Side-chain replacements in a minibinder against a chagasin domain protein

The target is a proteinase inhibitor I42 chagasin domain-containing protein from Peteryoungia ipomoeae, or one domain of it: MPLEPEGNFLKTVLVTDADDETLITADLGDVLLVELEENPTTGYRWELTEKGDLPLVTSGFTPPADTAPGAGGLRRFSFDADTAVEHRLIFRLQRAWERPDQFIKSFKVIVRVRDN

The starting design is an 86-residue minibinder: NEKLLKLPGSIYGYYVWFMAQGYKVESFDDENGNPDYIELTKTDKDGKIRTEIIPIESPDDFESYEEHLKHVLERLREEALEILKQ

Folding the sequences together gives this model.
Amino acid sequence: MPLEPEGNFLKTVLVTDADDETLITADLGDVLLVELEENPTTGYRWELTEKGDLPLVTSGFTPPADTAPGAGGLRRFSFDADTAVEHRLIFRLQRAWERPDQFIKSFKVIVRVRDN
Amino acid sequence: NEKLLKLPGSIYGYYVWFMAQGYKVESFDDENGNPDYIELTKTDKDGKIRTEIIPIESPDDFESYEEHLKHVLERLREEALEILKQ
């Protein structure tokens, strides 16, 4: 049993590929960091297609630490959990030069922001 | 410097090249999800952190994806050439 609950401390809630189609719980004021694996050699890139009322703060790409052929890097998206409601995040893995409906993969989560 | 003729032909190739030079590489997007800049970070022999910023123009300023890609590659090439002077 923890001695004291964490109250108003800001924390980072990490969301990864394994969280696909799940409910993610965060507290008001948290940072949500979504990290999705992306093979940079294929031309496919994760694109944010729906974020609800979550403000996107930053996004970008971090190449793989192991530069072996086929190694995947991480596409990153950071959001502020600033509204205590449920939000829907949807991402699609797609190529910029192809039609958006040619995506090959989707990632979806529901984010519940609690006002603790 | 003998590797000037062997510089990469792709964005990911440049990332690998920069990492081989000892840099941590991260890209950052603008508010619309378009590439904004790339950050190269390296700890020098004195323990000081050195940061280089490679600014990338918005794709909205270019006629096509291919023209923007050429721009991005040229900015990466310019930075690689600066590194090789060191």

The site combines a target strand running from Thr58 to Thr62, the nearby Arg45, Arg75 and Arg76, and loops bearing Pro40, Pro63, Pro64 and Trp97. The binder's first strand pairs with the target strand through backbone hydrogen bonds, Ser27 to Phe61 and Asp29 to Ser59, and binder Asp29 forms a salt bridge with Arg45. From the binder's first helix, Tyr12 rests on Pro40, Thr41 and Pro64, Tyr15 on Phe61 and Pro63, and Met19 on Pro63. Tyr65, in its second helix, lies against target Ala96 and Trp97.

Every structure, gain, loss and neutral result described here is computed rather than measured. Each round changes the best design so far, called the parent sequence, and is compared with it.

Round 1 combines M19Q, S27E and F28W, and is predicted to strengthen binding. In the binder's first helix, Gln19 trades methionine's packing on Pro63 for a hydrogen bond to the backbone of target Pro64. On the binder strand, Glu27 keeps the backbone pairing, packs against Phe61 and reaches Arg75 with a salt bridge. Phe28 only grazed the target, whereas the larger Trp28 lies against Thr58 and Arg76. Binder Glu26 also engages Thr62 and Arg76, while Tyr15 loses Phe61 and Tyr65 loses Ala96. Acids suit this arginine-rich surface, but no single replacement can be credited from this round. All three enter the parent sequence.

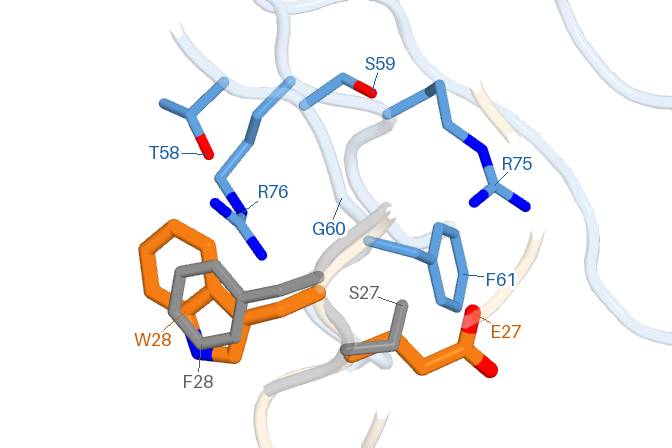
S27E and F28W beside target Thr58, Phe61, Arg75 and Arg76, with old side chains in gray, new ones in orange and target residues in blue. In every panel, a dashed line is a polar contact in that particular model; the description keeps to bonds found in a majority of the models.

Round 2 tries L5E in the binder's first helix, which is predicted to be tolerated. Neither leucine nor glutamate holds a lasting contact with the target, so the new charge has no evident partner. The parent sequence keeps Leu5.

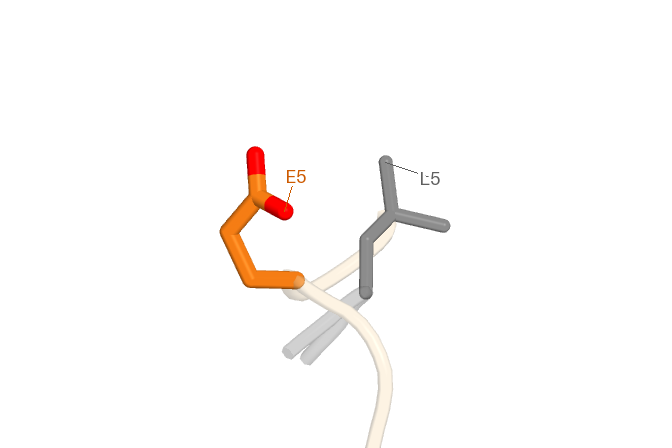
L5E, with no target residue near enough to be shown.

In round 3, L81I leaves the ranking about where it was. This position in the binder's second helix makes no persistent target contact with either of these similar hydrophobic side chains, and Leu81 stays.

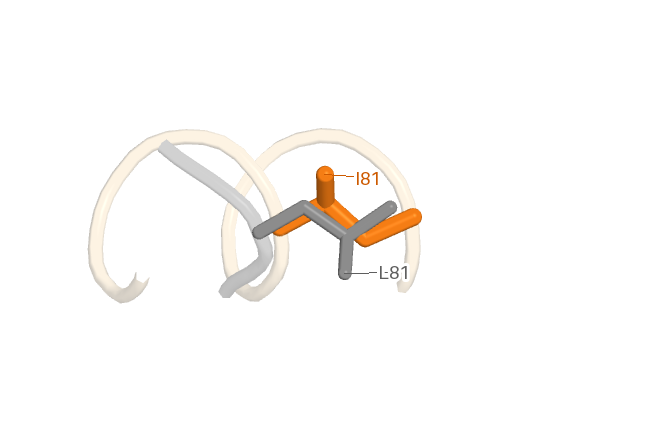
L81I on the binder, with no target residue within drawing range.

Round 4 pairs Q19N with D29S and is expected to hurt. Asparagine, one carbon shorter than glutamine, loses the hydrogen bond to target Pro64 and only brushes that loop. Binder Ser29 preserves the backbone pairing with Ser59 but gives up the other contacts to it, along with the salt bridge to Arg45. Lost reach at one position and lost charge at the other are both plausible causes. Neither replacement is kept.

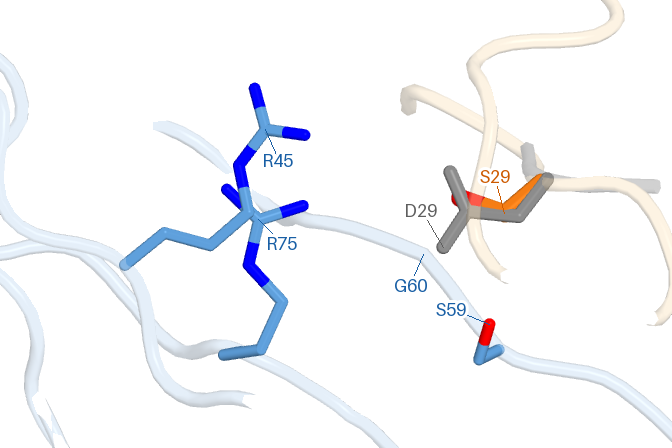
D29S with target Arg45, Ser59, Gly60 and Arg75.

Round 5 introduces G9K and P35L, a pair predicted to be advantageous. The contacts do not explain why. Position 9, in the binder's first helix, has no stable target contact before or after, and Leu35, in a loop, drops proline's marginal contact with Arg45. Binder Tyr65 also leaves target Trp97. Lysine favors a helix more than glycine does, so a steadier binder is one possibility, although the replacements are not tested separately. Both join the parent sequence.

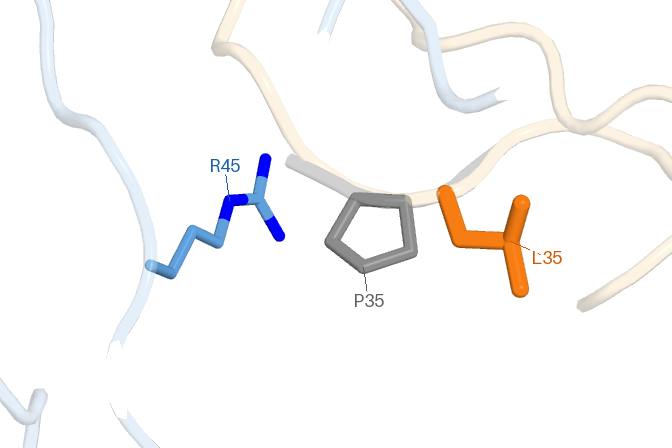
P35L near target Arg45.

With E26D and D29E in round 6, the design ranks lower. Both binder strand positions stay acidic but change length. Asp26 retains the hydrogen bond to target Thr62 and the salt bridge to Arg76, but no longer packs on Thr62. Glu29 keeps the contacts of aspartate and adds a salt bridge to Arg75 and packing on Gly60. Extra contacts are thus no guarantee of improvement. The lost packing or the greater flexibility of Glu29 might be responsible, and the parent sequence is unchanged.

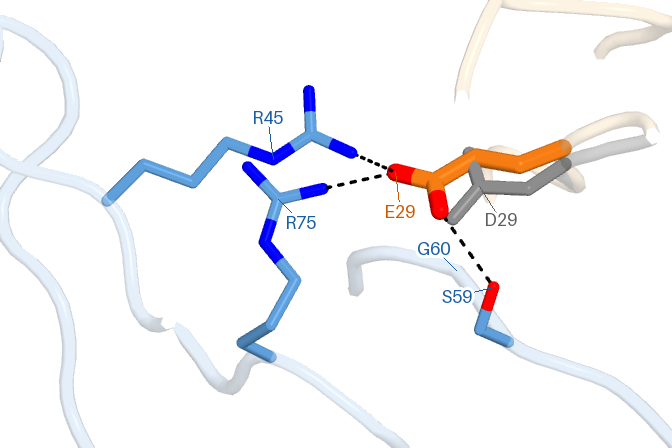
D29E among target Arg45, Ser59, Gly60 and Arg75.

Round 7 returns to L81I, now alongside Lys9 and Leu35, and the replacement is predicted to be tolerated. The binder's side chain again has no lasting hold on the target, and leucine is retained.

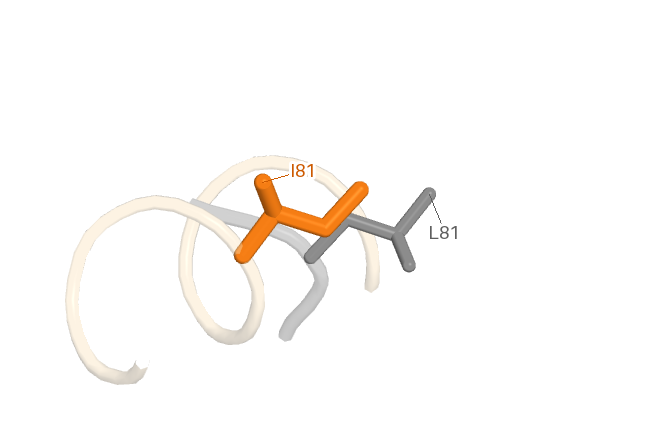
L81I, shown without target residues because none is close.

Round 8 brings together Y12H, E27F and W28H, and is predicted to be severely damaging. In the parent sequence, binder Tyr12 covers Pro40, Glu27 pairs with Arg75 and Trp28 lies on Arg76. The variant cannot be placed on the target with confidence, so its contacts are unknown. Shrinking two aromatic rings while removing an acid may take away too much at once. The set is discarded.

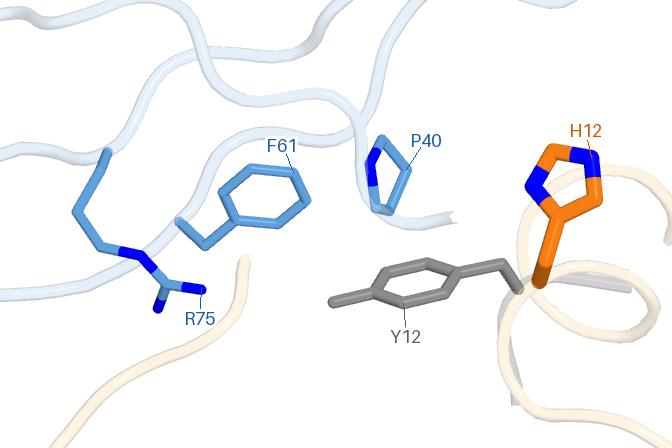
Y12H, with the variant superimposed on the earlier design's pose, near target Pro40, Phe61 and Arg75.

Round 9 tests L5E on the current parent sequence, and the expected effect is neutral. As before, neither side chain at this binder position engages the target consistently. Leu5 remains.

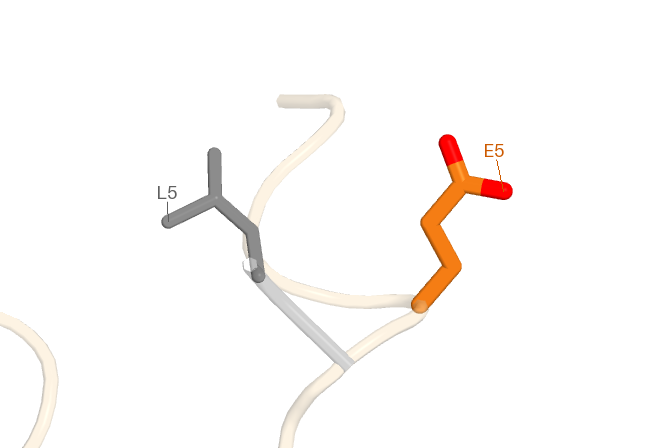
L5E, with the old binder superimposed on the new pose and no target residue close enough to draw.

In round 10, Q19T and G33K are predicted to weaken binding greatly. The short, branched Thr19 loses the hydrogen bond to target Pro64 and merely skims Ala65. Lys33 keeps the backbone hydrogen bond that glycine made to Arg45, but brings a positive charge near that arginine and may restrict the binder's loop. Binder Glu26 also loses its hold on Thr62 and Arg76. Either replacement could contribute, and both are dropped.

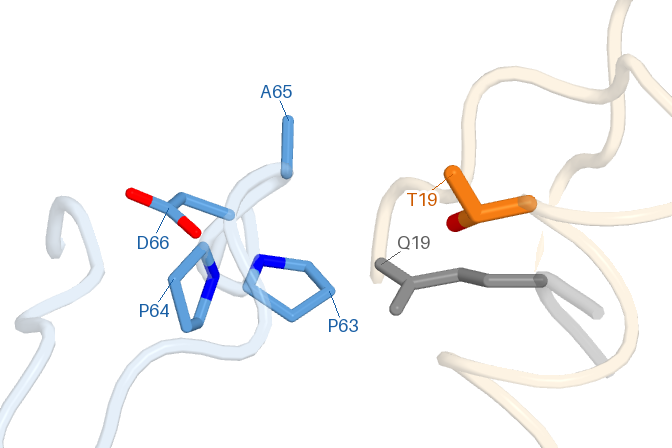
Q19T beside target Pro63, Pro64, Ala65 and Asp66.

Round 11 makes the single replacement Y15I, which ranks lower. Isoleucine still packs against target Pro63 from the binder's first helix, but the salt bridge from binder Glu27 to Arg75 disappears. A flat aromatic ring is a good partner for proline, and a smaller, branched side chain may seat the binder less well. Tyr15 is kept.

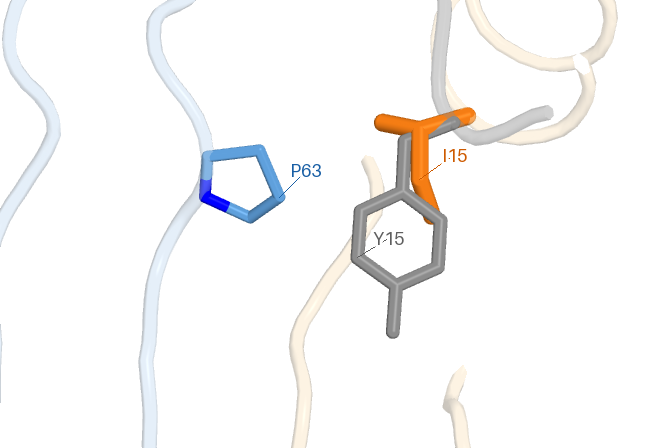
Y15I next to target Pro63.

Round 12 restores the starting serine with E27S, and this is expected to hurt. Ser27 keeps the strand pairing and hydrogen bonds to the backbone of target Phe61, but loses the packing on that residue and the salt bridge to Arg75. Binder Glu26 releases Thr62 and Arg76 as well. Renewed contacts from Tyr12 to Thr41 and Tyr15 to Phe61 apparently do not compensate. This isolated change supports a contribution from Glu27 in round 1, and the glutamate stays.

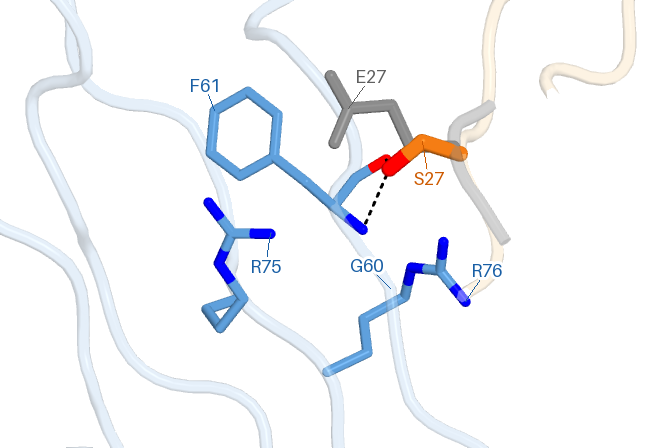
E27S with target Gly60, Phe61, Arg75 and Arg76.

Round 13 combines Y12W, E27S and W28H, and the design ranks far lower. Binder Trp12 spreads beyond Pro40 onto Thr41, Phe61 and Pro64, and Tyr15 and Tyr65 pick up packing. Along the binder strand, however, Ser27 lacks the link to Arg75, Glu26 disengages, and His28 hardly reaches Arg76. The drop exceeds that for E27S alone, suggesting a further cost from Trp12, His28 or both. None is carried forward.

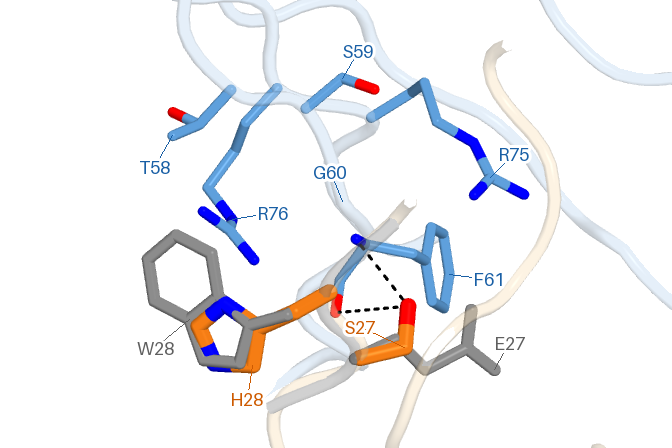
E27S and W28H beside target Thr58, Phe61, Arg75 and Arg76.

W28D, in round 14, is predicted to weaken binding. An acid might seem a natural neighbor for target Arg76, yet Asp28 forms no salt bridge and makes only glancing contact, while binder Tyr65 regains Trp97. Tryptophan probably suits this position because its broad ring can lie against the arginine side chain, something neither aspartate nor the histidine of round 13 achieves. Trp28 remains in the parent sequence.

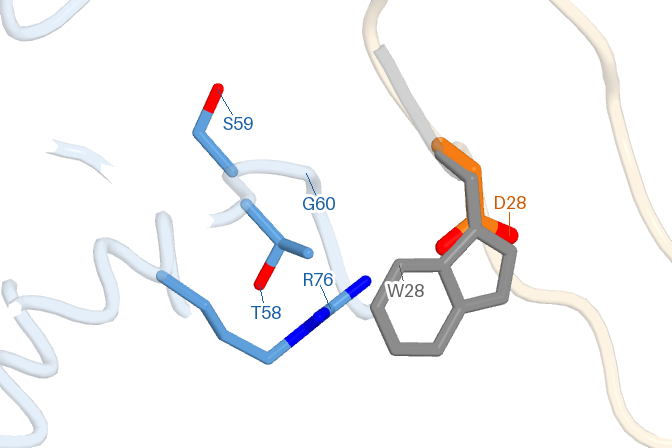
W28D near target Thr58, Ser59, Gly60 and Arg76.

Round 15 tries E27L, which is expected to hurt badly. Leucine keeps the backbone pairing and packing with target Phe61 and adds Trp97, but loses the links to Arg75 and Arg76. The binder shifts: Tyr12 moves from Pro40 to Thr41, Tyr15 moves from Pro63 to Pro40, Ile11 meets Trp97, and Gln19 lets go of Pro64. Taken with the serine result, this suggests that the charge of Glu27 matters and that hydrophobic packing cannot replace it. The replacement is rejected.

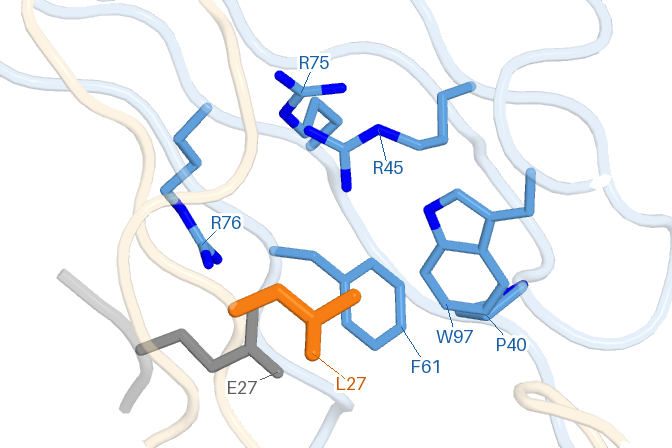
E27L with target Pro40, Arg45, Phe61, Arg75, Arg76 and Trp97.

In round 16, Y15K is predicted to be highly damaging. Binder Tyr15 rested on target Pro63, whereas the lysine variant has no reliable modelled placement. A flexible, charged side chain is likely a poor cover for proline, which fits the milder loss with nonpolar isoleucine. The parent sequence keeps its tyrosine.

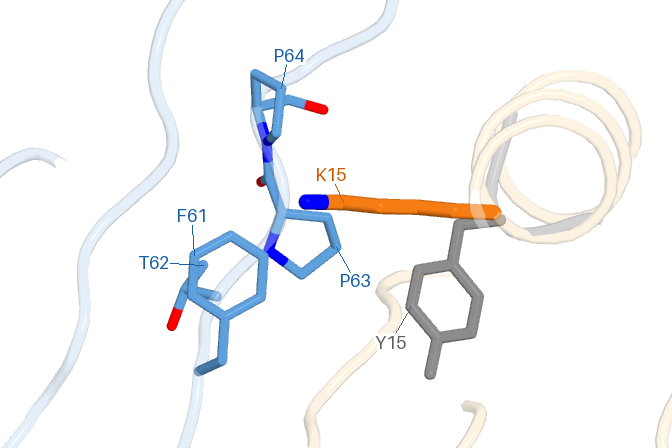
Y15K, with the variant overlaid on the earlier design's pose, beside target Phe61, Thr62, Pro63 and Pro64.

Round 17 makes the replacement S10A, and it is expected to help. Neither serine nor alanine contacts the target steadily, but earlier in the same binder helix Leu4 now packs against Trp97, and Leu5 against Thr42 and Trp97. Alanine favors helices, so it may act indirectly by settling this end of the helix onto the target. Ala10 is carried forward.

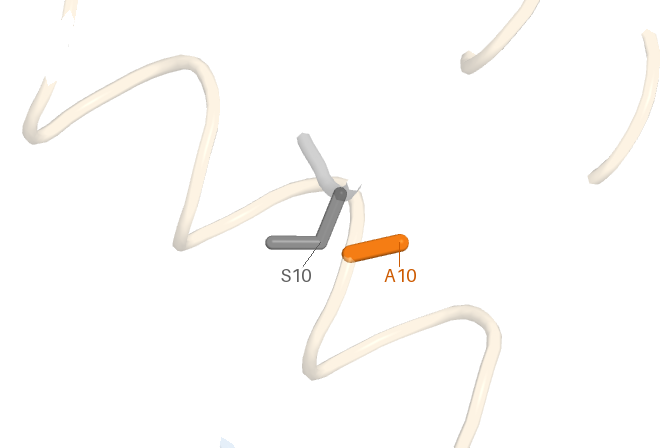
S10A, with no target residue close enough to appear.

The best design overall carries G9K, S10A, M19Q, S27E, F28W and P35L. It ranks far higher than the starting design and has a confidently predicted interface, which also includes binder Lys9 against Thr41 and Val16 against Thr67.

Its sequence is: NEKLLKLPKAIYGYYVWFQAQGYKVEEWDDENGNLDYIELTKTDKDGKIRTEIIPIESPDDFESYEEHLKHVLERLREEALEILKQ

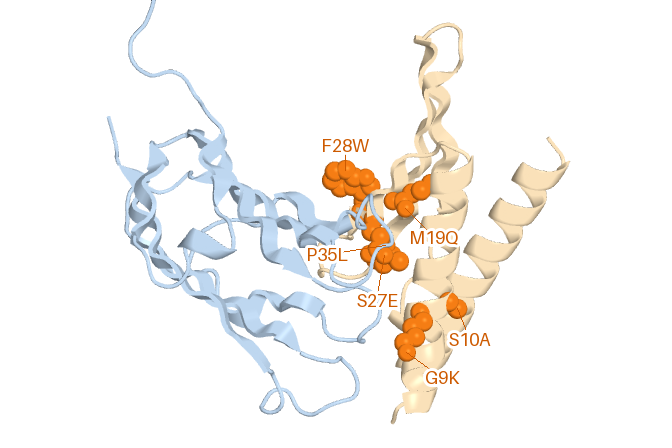
The whole final complex, with the target in pale blue, the binder in pale orange and side chains that differ from the start as orange spheres.

Against this target, the predictions favor a binder strand that pairs with Ser59 and Phe61 and presents acids to the surrounding arginines: Glu26 to Arg76, Glu27 to Arg75 and Asp29 to Arg45. Between them, position 28 favors a large aromatic ring on Arg76. Single replacements support Glu27 and Trp28 directly, while the preferred lengths at 26 and 29 rest on combined changes.

Over the target's proline-bearing loops, the predictions favor a helix with Tyr15 on Pro63 and, on less direct evidence, Tyr12 on Pro40 and a Gln19 long enough to reach the backbone of Pro64. Helix-favoring residues at binder positions 9 and 10 accompany improvements, and Leu4, Leu5 and Tyr65 end up covering target Trp97.

The predictions disfavor losing the acid at binder position 27, placing a small side chain at 28, and giving up the ring at 15, especially for lysine. Shorter residues at 19, serine at 29, lysine at 33, and histidine or tryptophan at 12 also call for caution, though each appears only with other replacements.